# Shaping a nanobody interface against Silvimonas DinB

The site on the putative damage-inducible protein DinB from Silvimonas posed a problem of mixed chemistry. Its helices presented histidines and arginines, while neighboring loops offered aromatic rings, a methionine and exposed backbone. A binder had to cover nonpolar surface without burying polar groups that lacked partners.

Target sequence: MITPAYVQLMAQYNRWMNERMYALADELGDDLRMADRGAFFGSVHGTLDHLVRGDLNWLARFNNEALPDFGPEALVCATWPVLQARRTEVDDQIDRWAQAVSDAWLQAPFSWYSAMYDRDMHMPAWIAVSHFFNHQTHHRGQLTTLFTQLGVDPGITDLPMMPTLESAGTRR

Starting nanobody (VHH) sequence: QLQLVESGGGLVQAGGSMRLSCAASGTISKLDVGWHRQAPGKQRELVAKIEGDDKSYDDSVKGRFTISRDNTKNTVYLQMNSLKVEDTAVYYCAASYFDEGEDEYWGQGTQVTVSS

Structure prediction before any mutation:
Amino acid sequence: MITPAYVQLMAQYNRWMNERMYALADELGDDLRMADRGAFFGSVHGTLDHLVRGDLNWLARFNNEALPDFGPEALVCATWPVLQARRTEVDDQIDRWAQAVSDAWLQAPFSWYSAMYDRDMHMPAWIAVSHFFNHQTHHRGQLTTLFTQLGVDPGITDLPMMPTLESAGTRR
Amino acid sequence: QLQLVESGGGLVQAGGSMRLSCAASGTISKLDVGWHRQAPGKQRELVAKIEGDDKSYDDSVKGRFTISRDNTKNTVYLQMNSLKVEDTAVYYCAASYFDEGEDEYWGQGTQVTVSS
């Protein structure tokens, strides 16, 4: 079982890692970002775009809102400047959501409709939130592999090394 | 990162046959794929699904429709036989990565019209 303090900590970790990953990706240039490197989502850009898509879908579910209509396009954010701006907006949304999460909501039953499987999914909200952050870390792990293969040092990813740890859990 | 394009729709006489195609820009073998349809004034409904080697069908189309996958062409097919007027709908291809489950990708749809 997780707490609102854990959710706020993981939202801070998410932003710290995204700022790092986007700084590294920015330095690659468009050709290297877009090149298909055989990753599950192909490229650096494709993997970052998938993270934005996943975060938007989960935020809509947590807020009991309709899923975004991304249309039939392959990418949510077709260009690097759009993707950069969108990541910042989504991280702001994640931080606001994390500040509003209650212990009662985390322990409560949570459900969402899966159109692909044509059924309602059911679990305690804290499990879905655990998946939300695990999904982010999973794909950032793919990014660190892609960066290493490109000769780029991805830097420190250890949560205990997060600069704000002295203030962890005090996020407003 | 994943684009789905449906094709093969059109006008057909009742009792006839038609094959729909769903071409994917990504690797089709990583996908669970479903065909959905939406008739005028009705909600979208799942008609057929392929998950790895497993195929499933809505009762209304079982025995008449067959879903199949061709990994070399990155394409999923819906073979529709013994078509009825009530099969008239826009048919949508939908996909999800089988190890990601939470993201759903949709095509633009293809119209199937069955005339009596």

Every structure and outcome described here reflects a computational prediction of the interface, not a laboratory measurement. Residues are numbered sequentially along each chain, without an antibody numbering scheme. Each step was made on, and compared with, the baseline, meaning the best design up to that point.

## Step 1: G34Y + Y105E

In the binder, G34 of CDR1 grazed target M116, and Y105 of CDR3 lay against target R53. After G34Y + Y105E, the binder showed a large loss in predicted affinity, and the starting design remained the baseline.

The variant could not be placed reliably on the target. Crowding at position 34 or loss of the ring at 105 could have been responsible, but the pair did not separate these possibilities.

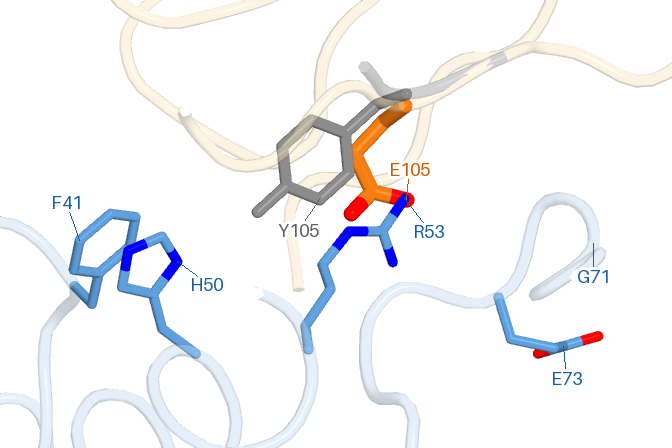
Y105E, laid onto the baseline pose near target F41, H50 and R53, with the old side chain gray, the new one orange and target residues blue. In every panel, a dashed line is a polar contact in that particular model; the description keeps to bonds found in a majority of the models.

## Step 2: E51R

Binder E51, in CDR2, rested against target Y117. Following E51R, the complex showed severely impaired binding in the prediction, and the substitution was dropped.

No dependable pose emerged. Arginine reversed the charge and lengthened the side chain, either of which might have been unfavorable beside the target segment carrying Y117 and R119.

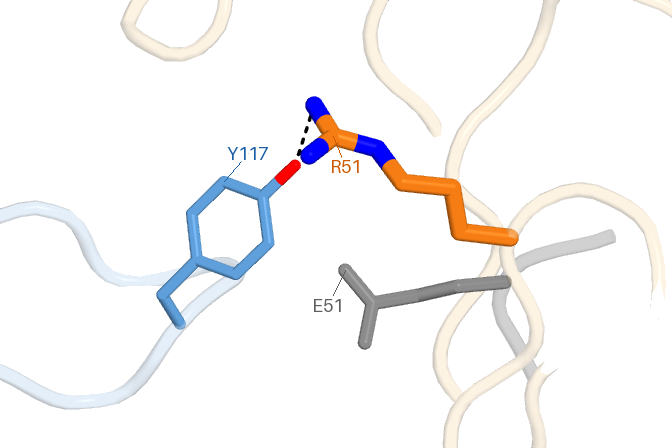
E51R beside target Y117.

## Step 3: E100N + D103Y

In the binder's CDR3, E100 hydrogen-bonded to target H135 and H139, while D103 hydrogen-bonded to target H50 and N57 and touched R53. With E100N + D103Y, binding was expected to be badly compromised, so both acids were retained.

The variant's placement was uncertain. Removing two carboxylates probably weakened the match to this histidine- and arginine-rich surface, although the bulk of tyrosine could also have interfered.

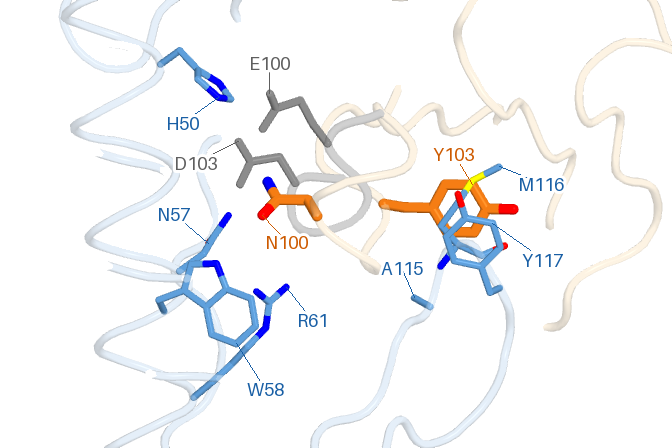
E100N + D103Y, laid onto the baseline pose near target H50, N57, W58 and R61.

## Step 4: E51M

Methionine replaced binder E51, the neighbor of target Y117. After E51M, predicted affinity fell far below the baseline, and glutamate stayed.

Again there was no trustworthy pose. Because a neutral chain had fared poorly, as had a positive one, the carboxylate itself appeared to matter.

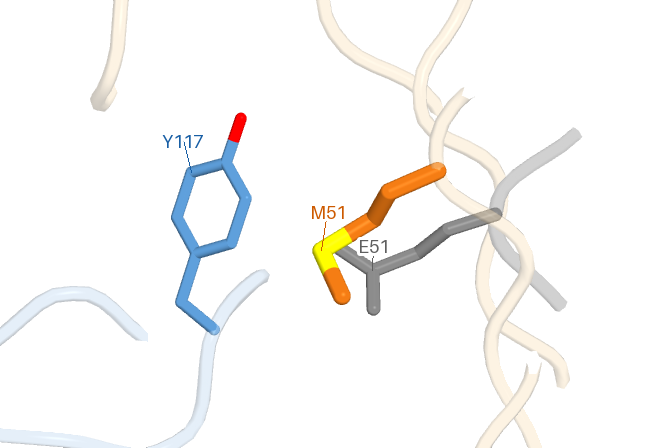
E51M beside target Y117.

## Step 5: Y105D

Binder Y105, which leaned on target R53, was now substituted alone. Following Y105D, modelled binding was impaired, and the baseline stood.

The binding geometry was unresolved. An acid might seem a natural partner for arginine, but tyrosine offers a broad face for it to lie against, which the short aspartate probably could not replace.

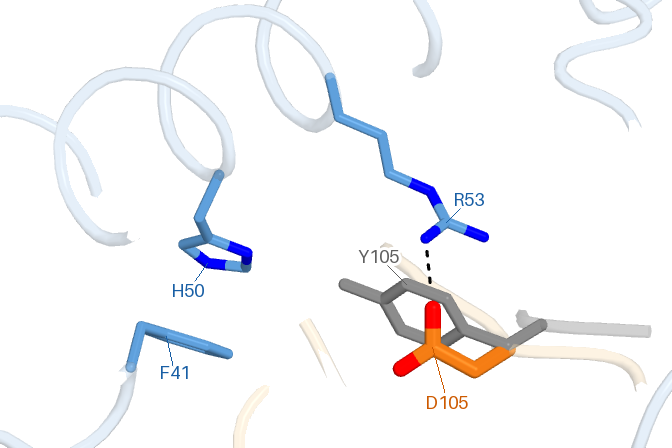
Y105D near target F41, H50 and R53.

## Step 6: S96I

Binder S96, in CDR3, made only glancing contact with target M116 and Y117. With S96I, binding was predicted to be greatly improved, and this variant became the baseline.

I96 packed against both target residues. Elsewhere, binder H36 gained a hydrogen bond to the target M116 backbone, binder A94 met that methionine, and binder E51 formed a salt bridge with target R119. Binder K30 lost its packing on target F40. Replacing a small hydroxyl side chain with a branched hydrocarbon probably filled a nonpolar gap and helped seat the surrounding residues.

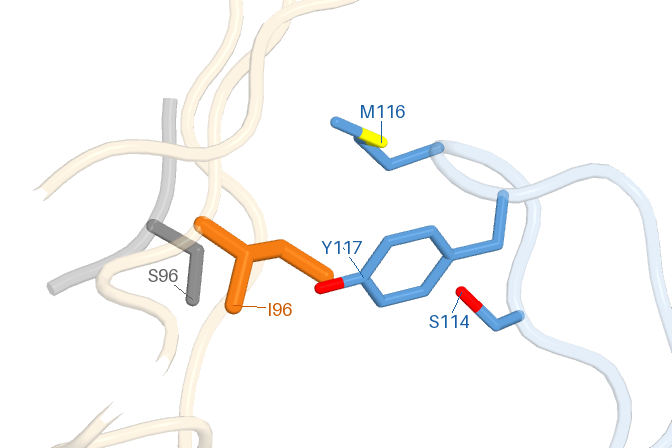
S96I beside target S114, M116 and Y117.

## Step 7: A94I

Binder A94, at the base of CDR3, now touched target M116. After A94I, the binder lost predicted affinity relative to the baseline, and alanine was kept.

I94 reached both A115 and M116 of the target. However, binder H36 shifted its contacts from target M116 to A115, and binder E102 lost a hydrogen bond to target W58. The added bulk seemed to displace neighbors that already fitted well.

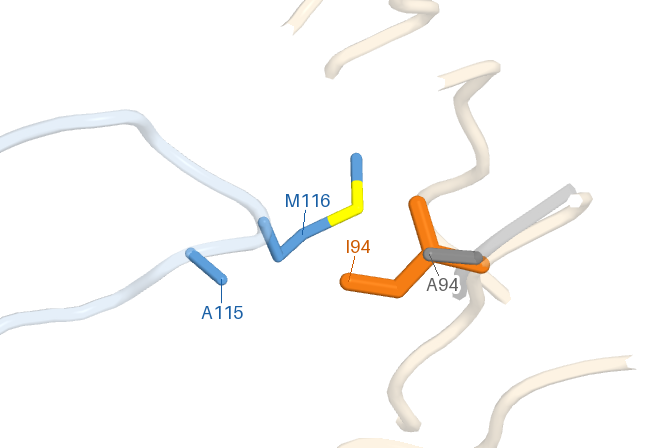
A94I beside target A115 and M116.

## Step 8: G34F

Binder G34, having no side chain, only brushed target M116. Following G34F, the modelled complex showed much poorer binding, and the substitution was discarded.

F34 packed against target M116 and Y117, but binder D32 and E51 lost their packing on that tyrosine, and the salt bridge to target R119 disappeared. The ring apparently gained its contacts at its neighbors' expense, a reading also consistent with the variant containing G34Y.

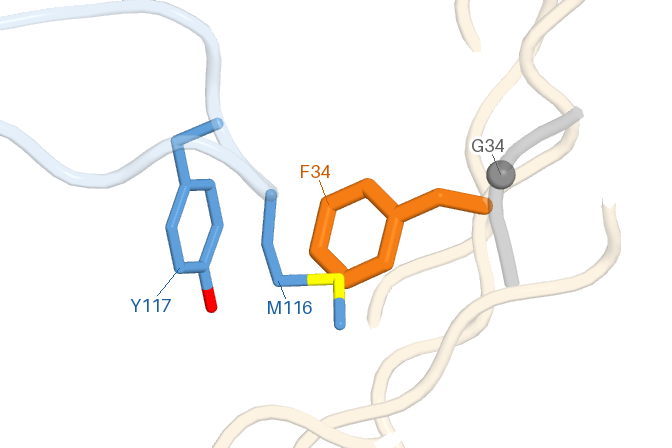
G34F beside target M116 and Y117.

## Step 9: E102F + E104P

In CDR3, binder E102 contacted target H50, W58, H131 and H135, hydrogen-bonding to W58 and H131. Binder E104 lay along target S114, A115 and M116, hydrogen-bonding to the serine and to the backbone of the other two. With E102F + E104P, binding was expected to be compromised, and the pair was not carried forward.

F102 packed against target W58, W112 and M121. Both positions kept their backbone hydrogen bonds, to target R61 and R53 respectively, but P104 made no other contact. Losing the glutamate's bonds to the loop was a plausible cost, although neither substitution was isolated.

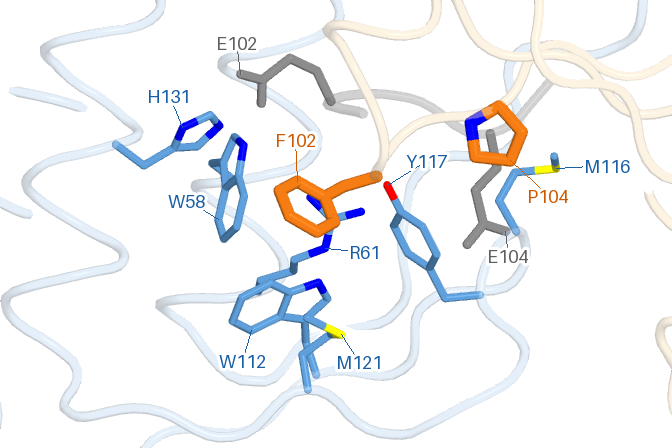
E102F + E104P among target W58, R61, W112, M116 and M121.

## Step 10: K30V + E104F

Binder K30, in CDR1, scarcely reached target F40, whereas binder E104 held the target segment from S114 to M116. After K30V + E104F, predicted affinity dropped sharply, leaving the baseline in place.

No reliable pose was obtained. Phenylalanine cannot reproduce glutamate's hydrogen bonds, making position 104 the likelier cause, but a contribution from K30V could not be excluded.

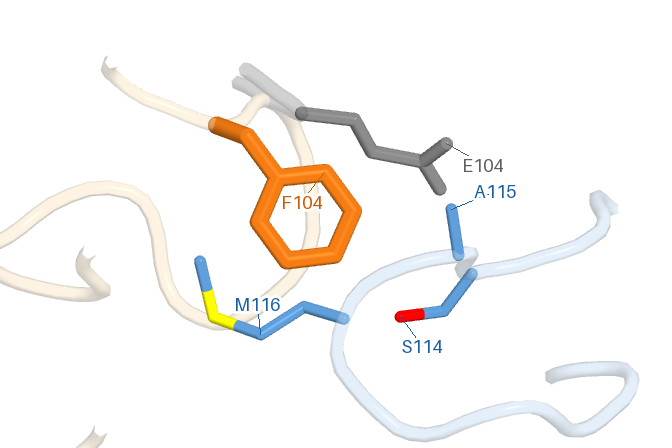
E104F beside target S114, A115 and M116.

## Step 11: Y105N

Asparagine replaced binder Y105, the ring adjoining target R53. Following Y105N, computed binding was severely impaired, and tyrosine was retained.

The variant had no well-defined placement. With both aspartate and asparagine disfavored as single substitutions, loss of aromatic surface was a better explanation than charge alone.

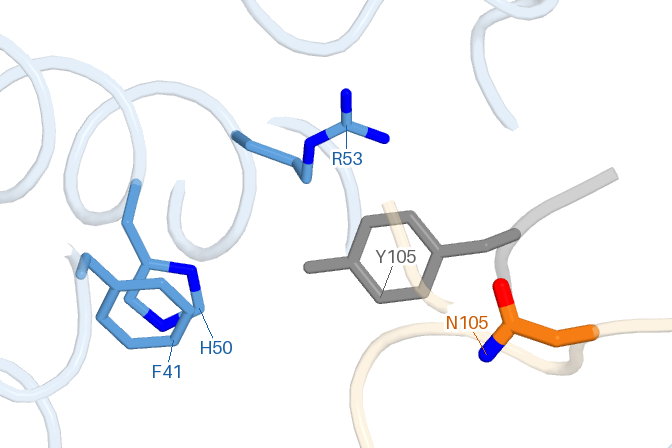
Y105N near target F41, H50 and R53.

## Step 12: E104D

Binder E104, bonded to target S114 and the backbone of A115 and M116, was shortened by one methylene group. With E104D, binding was predicted to be heavily compromised, so the baseline held.

D104 kept its contacts with target R53 and M116 but lost those with S114 and A115. The salt bridge from binder E51 to target R119 also vanished. Since the charge was unchanged, the likely problem was reach: aspartate seemed too short to engage the whole segment.

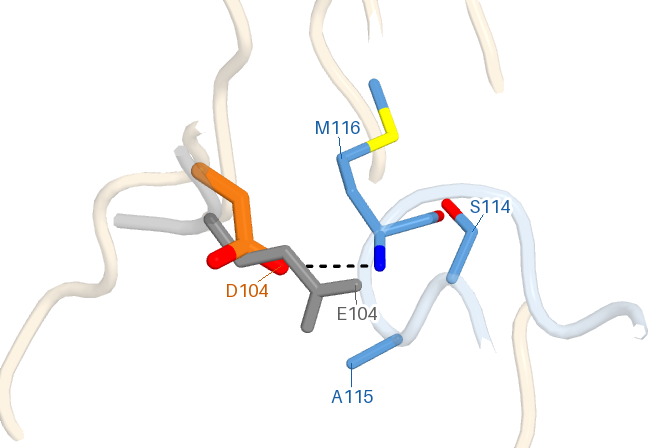
E104D beside target S114, A115 and M116.

## Step 13: F98S + E102D

In CDR3, binder F98 had no persistent target contact, while binder E102 sat among target H50, W58, H131 and H135. After F98S + E102D, predicted affinity was roughly level with the baseline, which was retained.

S98 likewise made no lasting contact. D102 no longer touched target H50 but hydrogen-bonded to W58, H131 and H135. Both positions appeared tolerant, though opposing effects could have cancelled.

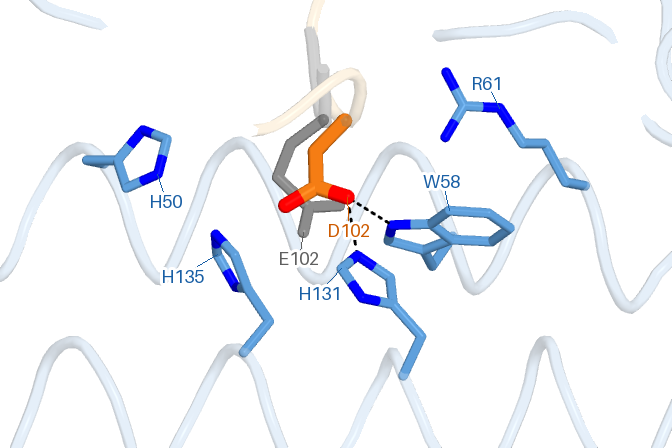
E102D among target H50, W58, R61, H131 and H135.

## Step 14: I96V + E102F

Binder I96 packed against target M116 and Y117, and binder E102 contacted target W58 and the nearby histidines. Following I96V + E102F, the complex showed improved predicted binding, and both substitutions entered the baseline.

V96 preserved both packing partners. F102 lay against target W58, W112 and H131 and kept the backbone hydrogen bond to R61. Binder D103 lost its hydrogen bond to target H50 and its salt bridge to R53. Aromatic packing against the tryptophans may have outweighed these losses, but the smaller valine could also have helped, so the credit belonged to the pair.

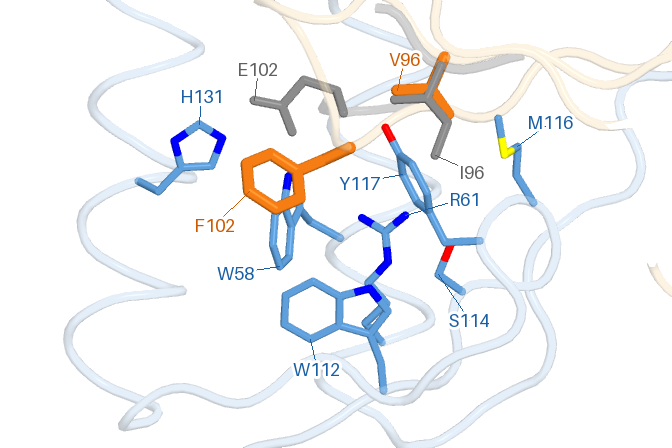
I96V + E102F among target W58, W112, M116, Y117 and H131.

## Step 15: E104Q

Binder E104 still hydrogen-bonded to target S114, to the backbone of A115 and M116, and through its own backbone to R53. With E104Q, binding was expected to be severely compromised, and glutamate was kept.

Q104 touched target A115 and M116 but made none of those hydrogen bonds. Glutamine has similar length but exchanges one accepting oxygen for a donor and loses the charge. Together with E104D, this suggested that the site needed both the carboxylate and its full reach.

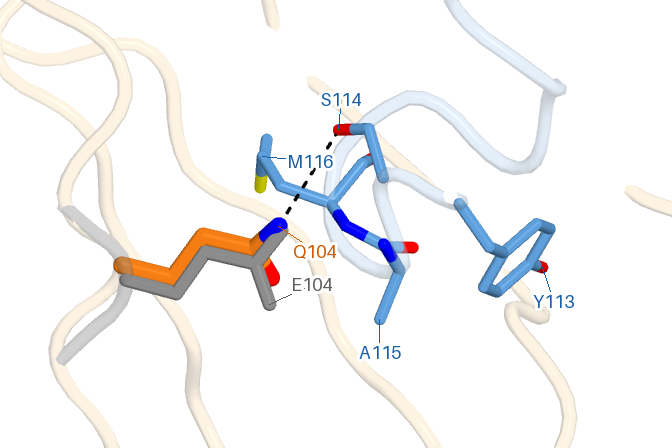
E104Q beside target Y113, S114, A115 and M116.

## The resulting design and what the target favored

The best design came from step 14. It differed from the start by S96V + E102F and was predicted to bind far better, with a confidently modelled interface.

Final sequence: QLQLVESGGGLVQAGGSMRLSCAASGTISKLDVGWHRQAPGKQRELVAKIEGDDKSYDDSVKGRFTISRDNTKNTVYLQMNSLKVEDTAVYYCAAVYFDEGFDEYWGQGTQVTVSS

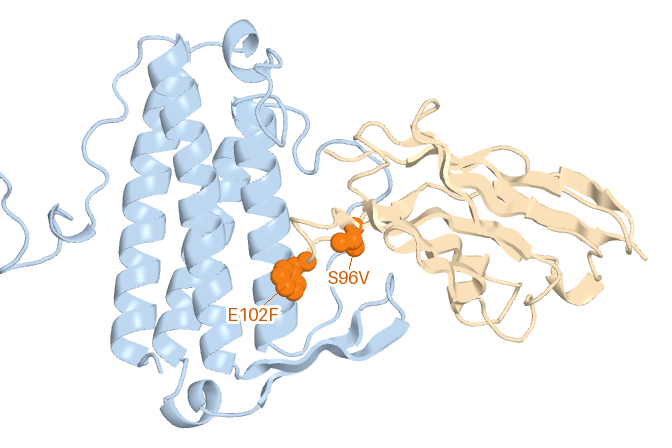
The whole final complex, with the target pale blue, the binder pale orange and the side chains changed by S96V + E102F as orange spheres.

The predictions favored an interface carried mainly by CDR3. On the polar side, they favored binder E104 against target S114 and the adjoining backbone, E100 and D103 (tested only together) facing the target histidines and N57, and CDR2's E51 near target Y117 and R119.

For packing, they favored a branched nonpolar residue at binder position 96 against target M116 and Y117, and tyrosine at 105 against target R53. Binder position 102 accommodated an acid, but the best prediction placed phenylalanine there, against target W58 and W112, in combination with V96.

The predictions disfavored added bulk at binder positions 34 and 94, small polar replacements at 105, removal of the acid at 51, and every tested departure from glutamate at 104. Extra nonpolar surface appeared useful where there was room for it, and costly where it displaced well-placed neighbors.